# Fitting a minibinder to a rhodanese domain protein

The target is a rhodanese domain-containing protein from Alphaproteobacteria.

Target sequence: MPVSKKRGLRVNSGHKGQLMNDSSAPDNTAIQRASGATYAGDVDVIMAWEAVKSVPNSVLVDVRTAAEWNFVGVPDLSSIEKQPVLVEWQVFPTMDVNGAFVDSVAEATPDKSAPIYFLCRSGARSKSAAIAMTQVGYEECFNIIPGFEGPHDTDQHRGLTDGWKARGLPWVQG

The site combines a helix bearing aromatic side chains, a partly hydrophobic loop and nearby arginines. Facing it is a 77-residue minibinder.

Starting binder: MLRFDGFDLEDDLARALIVLAYRVIMDYNDDPEKEISKDKVRRFRAYMRKNKDNPQVKYFKEKFSDFLERIFDGVLV

Folding the sequences together gives this model.
């Protein structure tokens, strides 16, 4: 497709079809993304829920610790016949980055064109996870903000102001 | 069943230790510069010392000693 856009004849850039180097940074052909983008972007929890509900091959990946899954709860996708993929980005209690993270996600969702929505407590770990999977060729990695529990309220409590739980999205505790 | 390197979270003592550690460590990891996060780590250190003879505390301390030294040294006053 030619260069942009109106009506016209929209030029979808040839960048995706070009395996040309980027002279300012190393660019591996296994990593496909728009210039300057390190992942597909942030979405709020409502947008993520609606996408996972409406897009059949989309996946929610919860990158929180096993302690959080057990004590805080997990998204409940059973009403749409899905289940979250649970892979820790950082391992409790040391919070070391999980060296098996990329391989574990790829095993659970091998289709690199499938949209993946990464969820953590408040958005930070899931951003790192989205960047990591984008670097290995996943095309549509989104970060869910503000995460499962979201920000503190004025009494220093999470889960009451924004986030998956506060917005009333389905979740369970085991 | 959820397990943490030999901890059985159906055991009340193990669960209480892990829940406390979870709350402290997660807040400190997210916001290590905040004084409230540092205070939680200092209180966790005091808890570990008060309960040093508890088998669950001894096991946690032995298994994660380098990590605990790192975060406890980071909050010394």
């Amino acid at each position: 497709m030619p260069v942009s856009k109106k009506r016209g004849l929209r030029v979808n850039s040839g960048h995706k079809g070009q395996l040309m180097n980027d002279s300012s940074a190393p660019d591996n052909t296994a990593i496909q993304r728009a210039s300057g983008a390190t992942y597909a972007g942030d979405v709020d929890v409502i947008m993520a829920w609606e996408a996972v509900k409406s897009v059949p091959n989309s996946v929610l990946v919860d990158v929180r610790t096993a302690a959080e899954w057990n004590f805080v709860g997990v998204p409940d996708l059973s009403s749409i016949e899905k289940q979250p993929v649970l892979v820790e980005w950082q391992v409790f209690p040391t919070m070391d980055v999980n060296g098996a993270f990329v391989d574990s996600v790829a095993e659970a969702t091998p289709d690199k064109s499938a949209p993946i929505y990464f969820l953590c407590r408040s958005g930070a770990r899931s951003k790192s996870a989205a960047i990591a999977m984008t670097q290995v060729g996943y095309e549509e990695c989104f970060n869910i903000i503000p995460g499962f529990e979201g920000p503190h309220d004025t009494d220093q409590h999470r889960g009451l102001t924004d986030g998956w739980k506060a917005r009333g999205l389905p979740w369970v505790q085991g | 069943m959820l397990r943490f390197d030999g901890f059985d979270l159906e055991d009340d003592l193990a669960r209480a230790l892990i829940v406390l550690a979870y709350r402290v460590i997660m807040d400190y990891n997210d916001d290590p510069e905040k004084e409230i996060s540092k205070d939680k780590v200092r209180r966790f250190r005091a808890y570990m010392r008060k309960n040093k003879d508890n088998p669950q505390v001894k096991y946690f301390k032995e298994k994660f000693s380098d990590f605990l030294e790192r975060i406890f040294d980071g909050v010394l006053v």

Every structure and effect here is computed rather than measured, with outcomes drawn from comparing predicted interfaces. All mutations are in the binder, and each variant is built on, and judged against, the best design so far.

## Variant 1

Problem: In the binder's first helix, Val19 touches target Phe71, and Asp30 forms salt bridges with target Arg121 and Arg158. What do Val19Arg and Asp30Glu do?

Solution: The modelled interface improves, and both carry forward. Each keeps its partners, while binder Met1 gains target Trp69. Longer side chains may reach more comfortably, though neither mutation can be credited alone.

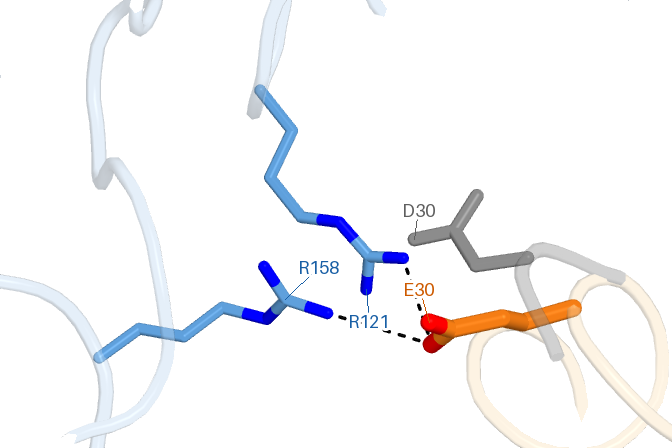
Asp30Glu beside target Arg121 and Arg158, with the old side chain gray, the new one orange and target residues blue. In every panel, a dashed line is a polar contact in that particular model; some don't hold up in repeat predictions, and the text doesn't count them.

## Variant 2

Problem: Binder Ile18 and Arg19 both rest against target Phe71. How do Ile18Ala and Arg19Val fare?

Solution: Predicted affinity is far lower, and the binder cannot be placed reliably. Valine served at position 19 originally, so suspicion falls on alanine covering too little of the aromatic ring.

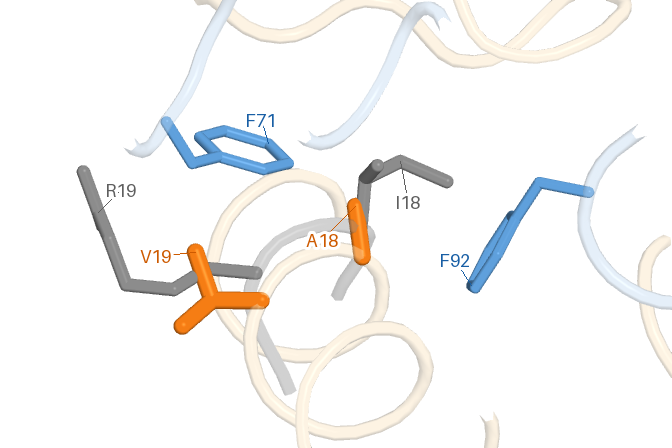
Ile18Ala and Arg19Val with target Phe71 and Phe92.

## Variant 3

Problem: Binder Ile18 meets target Phe71, while Ile25 meets target Phe92, Pro93 and Met95. What follows from Ile18Tyr and Ile25Val?

Solution: The pair is expected to hurt. No dependable binding arrangement emerges, but tyrosine may crowd one patch while valine underfills the other.

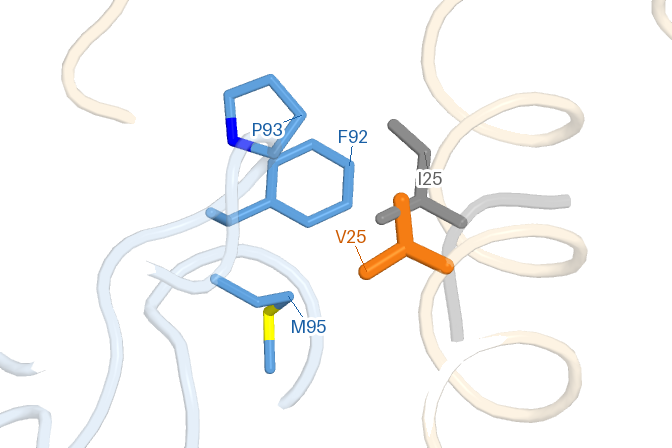
Ile25Val near target Phe92, Pro93 and Met95.

## Variant 4

Problem: Binder loop residue Phe4 touches target Ala66 and Phe92, the latter shared with binder Ile25. What if Phe4Lys accompanies Ile25Val?

Solution: The modelled interface deteriorates. The binder shifts, Lys4 finds no stable partner, and Val25 retains only target Phe92. Both mutations plausibly remove useful hydrophobic surface.

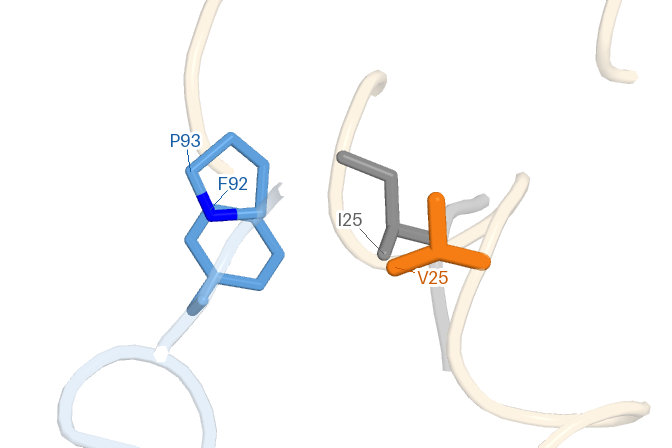
Ile25Val by target Phe92 and Pro93, with the old binder superimposed on the new pose.

## Variant 5

Problem: Binder loop residue Leu9 contacts target Asn70 and Phe71, and third-helix Phe64 contacts target Pro93. What comes of Leu9Phe and Phe64Ile?

Solution: They are computed to be unfavorable. Both keep their partners, and contacts even appear elsewhere, so the contacts do not explain the result.

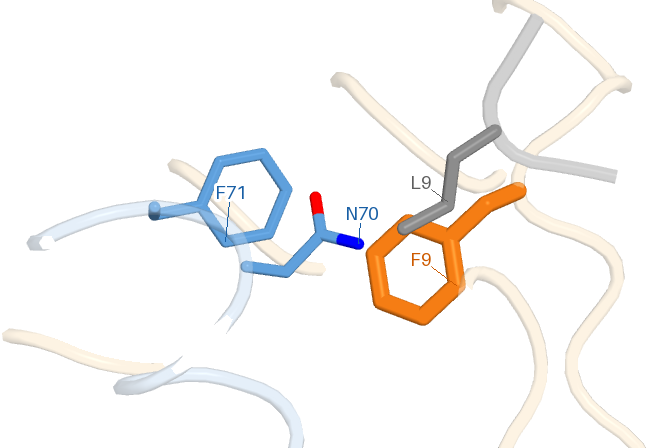
Leu9Phe beside target Asn70 and Phe71.

## Variant 6

Problem: Binder Met26 lies against target Glu68 and Met95, whereas second-helix Lys38 has no consistent target partner. Do Met26Ala and Lys38Glu help or hurt?

Solution: They are predicted to be deleterious, leaving the binder's placement uncertain. Losing methionine's long, flexible side chain may open a gap, although the charge reversal could also contribute.

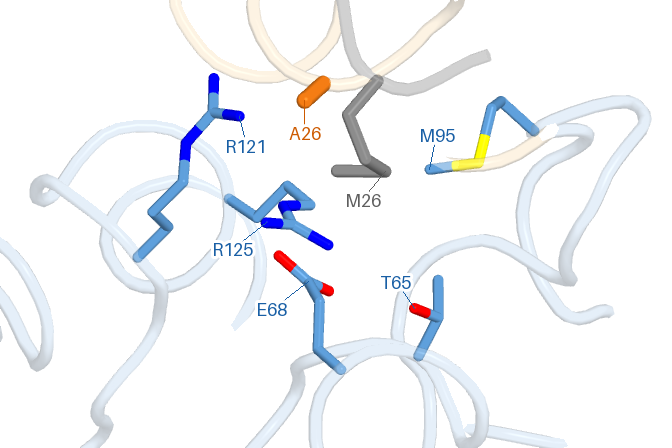
Met26Ala with target Glu68, Met95 and Arg121.

## Variant 7

Problem: Binder Asp5 makes no lasting target contact, and Ala21 grazes target Phe92. What happens with Asp5Glu and Ala21Glu?

Solution: Predicted affinity drops sharply, and no convincing complex forms. A likely cause is glutamate at position 21 bringing bulk and charge to a hydrophobic patch.

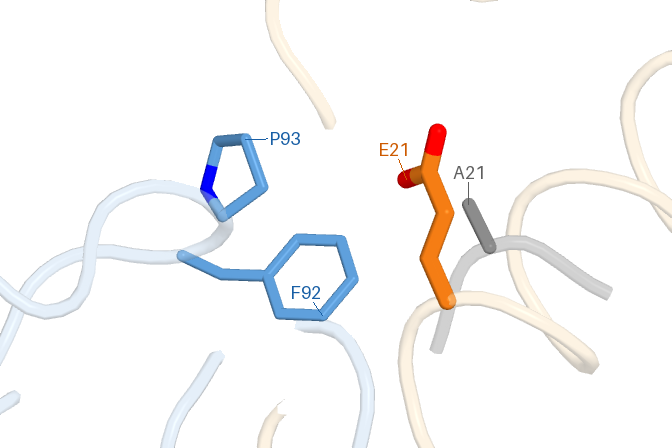
Ala21Glu near target Phe92 and Pro93.

## Variant 8

Problem: On the binder's third helix, Phe64 touches target Pro93 and Arg70 brushes target Thr94. How do Phe64Tyr and Arg70Trp perform?

Solution: The combination is expected to hurt. Tyr64 keeps its partner, but the binder moves, Trp70 meets target Lys5 and Leu9, and binder Ile25 loses target Pro93. Tryptophan may favor a competing arrangement that disturbs the central packing.

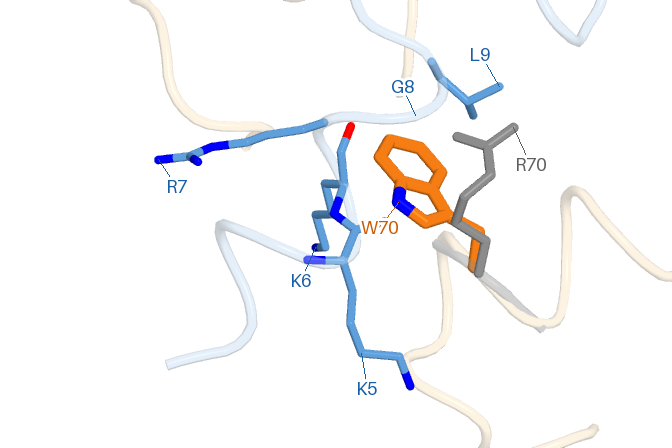
Arg70Trp with target Lys5 through Leu9, the old binder overlaid on the new pose.

## Variant 9

Problem: Binder Arg15 leans on target Phe71, while Ala21 just reaches target Phe92. What is the effect of Arg15Met and Ala21Leu?

Solution: The modelled interface deteriorates severely, with no trustworthy placement. Position 21 may lack room for larger residues, but losing arginine against an aromatic ring could matter too.

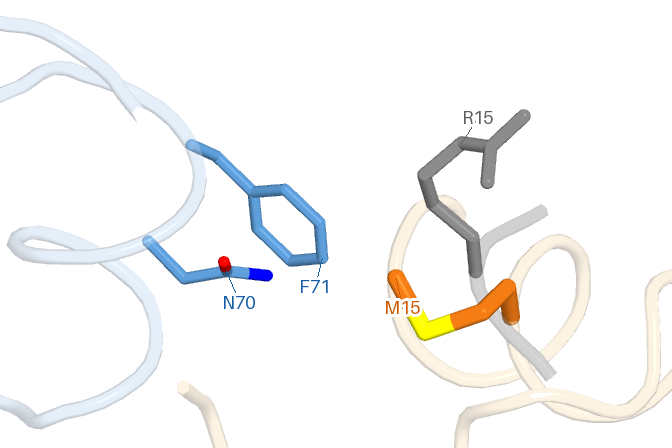
Arg15Met beside target Asn70 and Phe71.

## Variant 10

Problem: Binder Glu30 pairs with target Arg121 and Arg158, and Phe64 sits on target Pro93. What about Glu30Leu with Phe64Tyr?

Solution: Predicted affinity is lower. Tyr64 holds its contact, but the binder shifts and Leu30 settles against target Met95 and Arg125. That packing probably cannot replace the salt bridges.

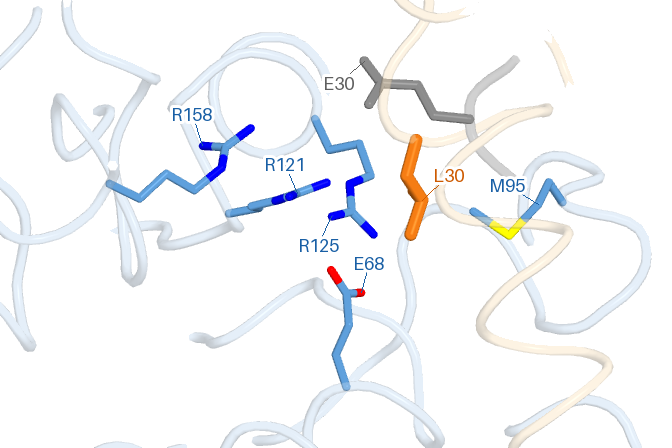
Glu30Leu among target Met95, Arg121, Arg125 and Arg158.

## Variant 11

Problem: Binder Leu9 touches target Asn70 and Phe71, and binder Arg19 shares that ring. Where do Leu9Asn and Arg19Leu lead?

Solution: They are computed to be strongly unfavorable, and the binding geometry becomes unclear. Polar asparagine may weaken the hydrophobic cover over target Phe71, though its effect is not isolated.

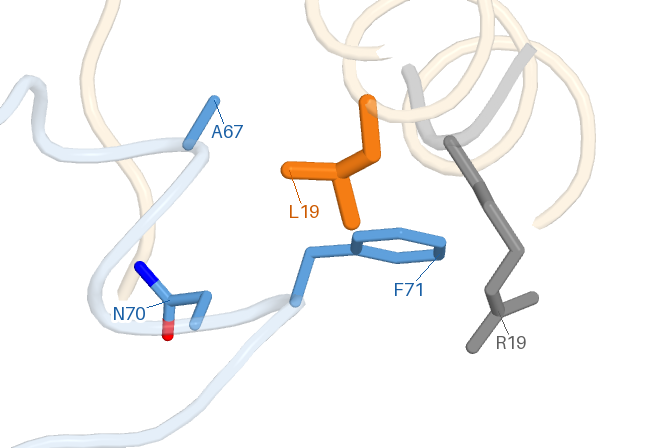
Arg19Leu with target Ala67, Asn70 and Phe71.

## Variant 12

Problem: Binder Ile18 and Arg19 both contact target Phe71. How does the design respond to Ile18Leu and Arg19Glu?

Solution: The pair is predicted to be roughly neutral and is not kept. Both residues still touch the ring, now joined by binder Phe4 and Tyr22. Leucine preserves hydrophobic bulk, and position 19 apparently does not require a positive charge.

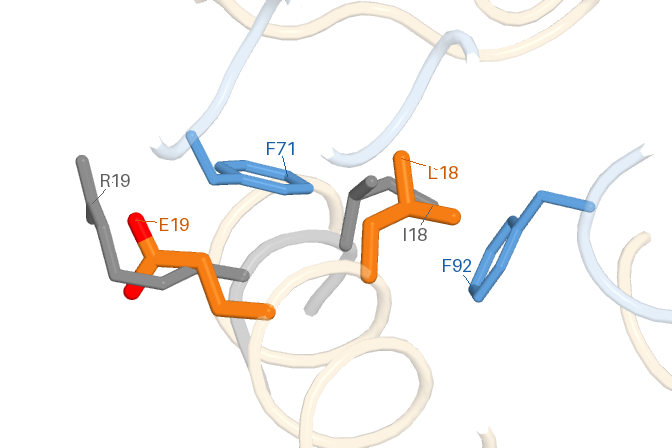
Ile18Leu and Arg19Glu near target Phe71 and Phe92.

## Variant 13

Problem: Binder Glu30 bridges to target Arg121 and Arg158, while third-helix Phe67 covers target Pro93 and Thr94. What do Glu30Val and Phe67Met bring?

Solution: The modelled interface deteriorates. Val30 trades the salt bridges for contact with target Arg125, and Met67 keeps only target Pro93. Lost charge pairing, lost aromatic surface or both could be responsible.

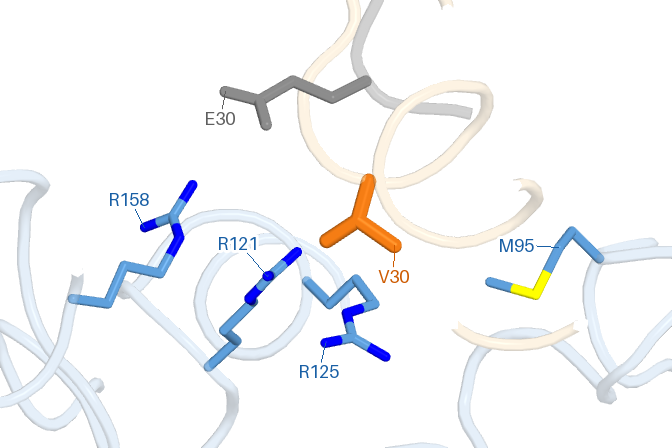
Glu30Val among target Arg121, Arg125 and Arg158.

## Variant 14

Problem: Binder Asp5 lacks a regular target partner, and Phe64 touches target Pro93. What results from Asp5Ala and Phe64Tyr?

Solution: Predicted affinity is higher, making this the best design so far. Ala5 meets target Phe92, Tyr64 adds target Thr94, and binder Asn29 hydrogen-bonds to target Gln90. Alanine probably suits the aromatic surface better than aspartate. Tyrosine's share is unclear, since it also appears in two unfavorable variants.

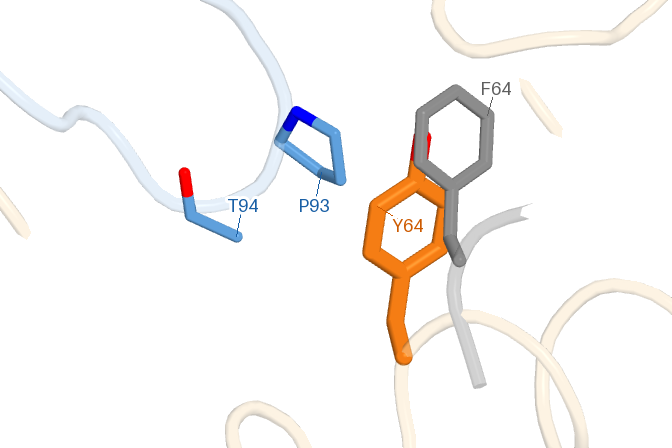
Phe64Tyr beside target Pro93 and Thr94.

## Variant 15

Problem: Binder Asp27 forms salt bridges with target Arg121 and Arg158, and second-helix Ile36 contacts target His152 and Gln156. How do Asp27Gln and Ile36Thr fare?

Solution: They are expected to hurt badly, and the binder has no reliable position. Neutralizing the acid likely weakens attraction to the arginines, while threonine offers less hydrophobic surface.

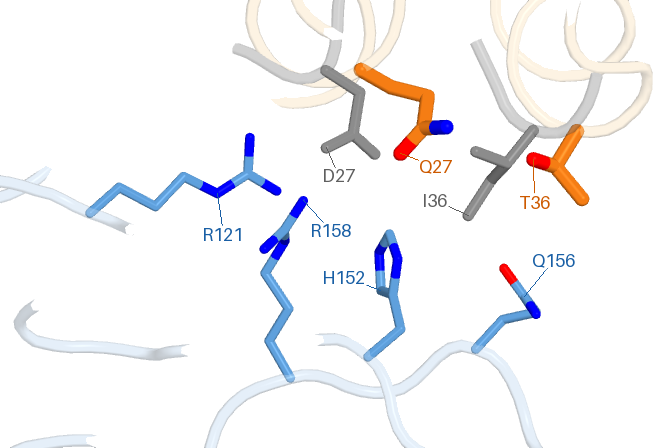
Asp27Gln and Ile36Thr with target Arg121, His152, Gln156 and Arg158.

## Variant 16

Problem: Binder Met26 touches target Thr65, Glu68 and Met95, and its backbone hydrogen-bonds to target Arg121. Neighboring Asp27 pairs with target Arg121 and Arg158. What happens with Met26Gln and Asp27Ala?

Solution: The pair is predicted to be highly deleterious. The complex is too uncertain to inspect, but it plausibly loses hydrophobic packing and charge pairing together.

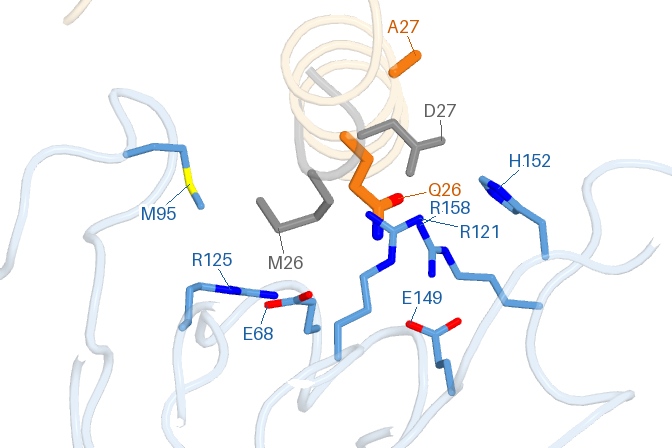
Met26Gln and Asp27Ala near target Glu68, Met95, Arg121 and Arg158.

## Variant 17

Problem: Binder Asn29 engages target Gln90 and Met95, while Glu30 engages target Arg121, Ser122 and Arg158. What follows from Asn29Val and Glu30Asp?

Solution: Predicted affinity falls. Val29 touches target Met95 and Arg125 but loses the hydrogen bond to Gln90, and Asp30 loses target Arg158. The shorter acid may fit less well, or valine may suit the helix poorly.

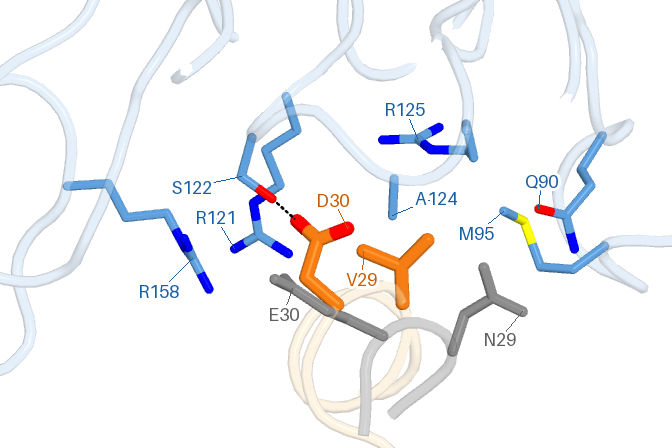
Asn29Val and Glu30Asp with target Gln90, Met95, Arg121 and Arg158.

## Variant 18

Problem: Binder Met1 now has no persistent target contact, and Phe4 touches target Ala66 and Ala67. What do Met1Leu and Phe4Val do?

Solution: They are computed to be favorable, and both are kept. Leu1 rests on target Trp69 and makes a backbone hydrogen bond to target Asn70. Val4 retains both alanines and adds target Asn70 and Phe92. A smaller hydrophobic residue may let the loop settle closer.

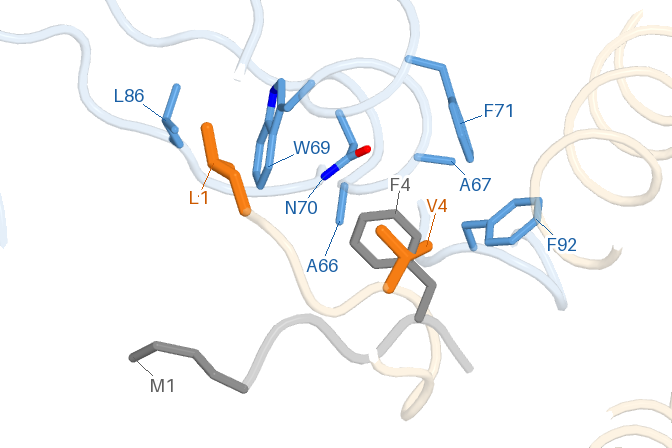
Met1Leu and Phe4Val with target Ala66, Ala67, Trp69, Asn70 and Phe92.

## What the target wants

Variant 18 is the best overall, with predicted affinity far above the start. It carries Met1Leu, Phe4Val, Asp5Ala, Val19Arg, Asp30Glu and Phe64Tyr.

Final binder: LLRVAGFDLEDDLARALIRLAYRVIMDYNEDPEKEISKDKVRRFRAYMRKNKDNPQVKYFKEKYSDFLERIFDGVLV

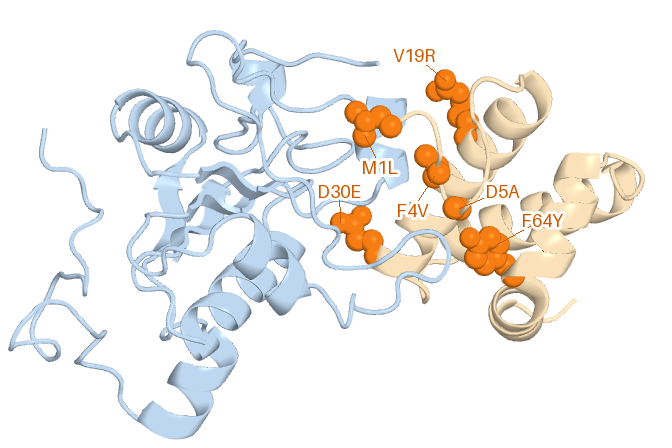
The final complex, with the target pale blue, the binder pale orange and side chains that differ from the start as orange spheres.

The predictions favor broad, largely hydrophobic coverage of target Phe71 and Phe92. Binder Leu9, Arg15, Ile18, Arg19 and Tyr22 surround the former, while Ile25 and Met26 extend the packing toward target Met95. Aromatic binder residues at 60, 64 and 67 cover target Pro93, and nonpolar residues at 1, 4 and 5 bring the opening loop into the interface.

They also favor acids facing the target's arginines: glutamate at binder position 30 and probably aspartate at 27, although only Glu30 retains a salt bridge in the final model.

Because mutations come in pairs, the cautions are inferences. In the binder, the predictions argue against enlarging Ala21, shrinking positions 18, 25 or 26, placing polar residues at 4 or 9, and neutralizing either acid.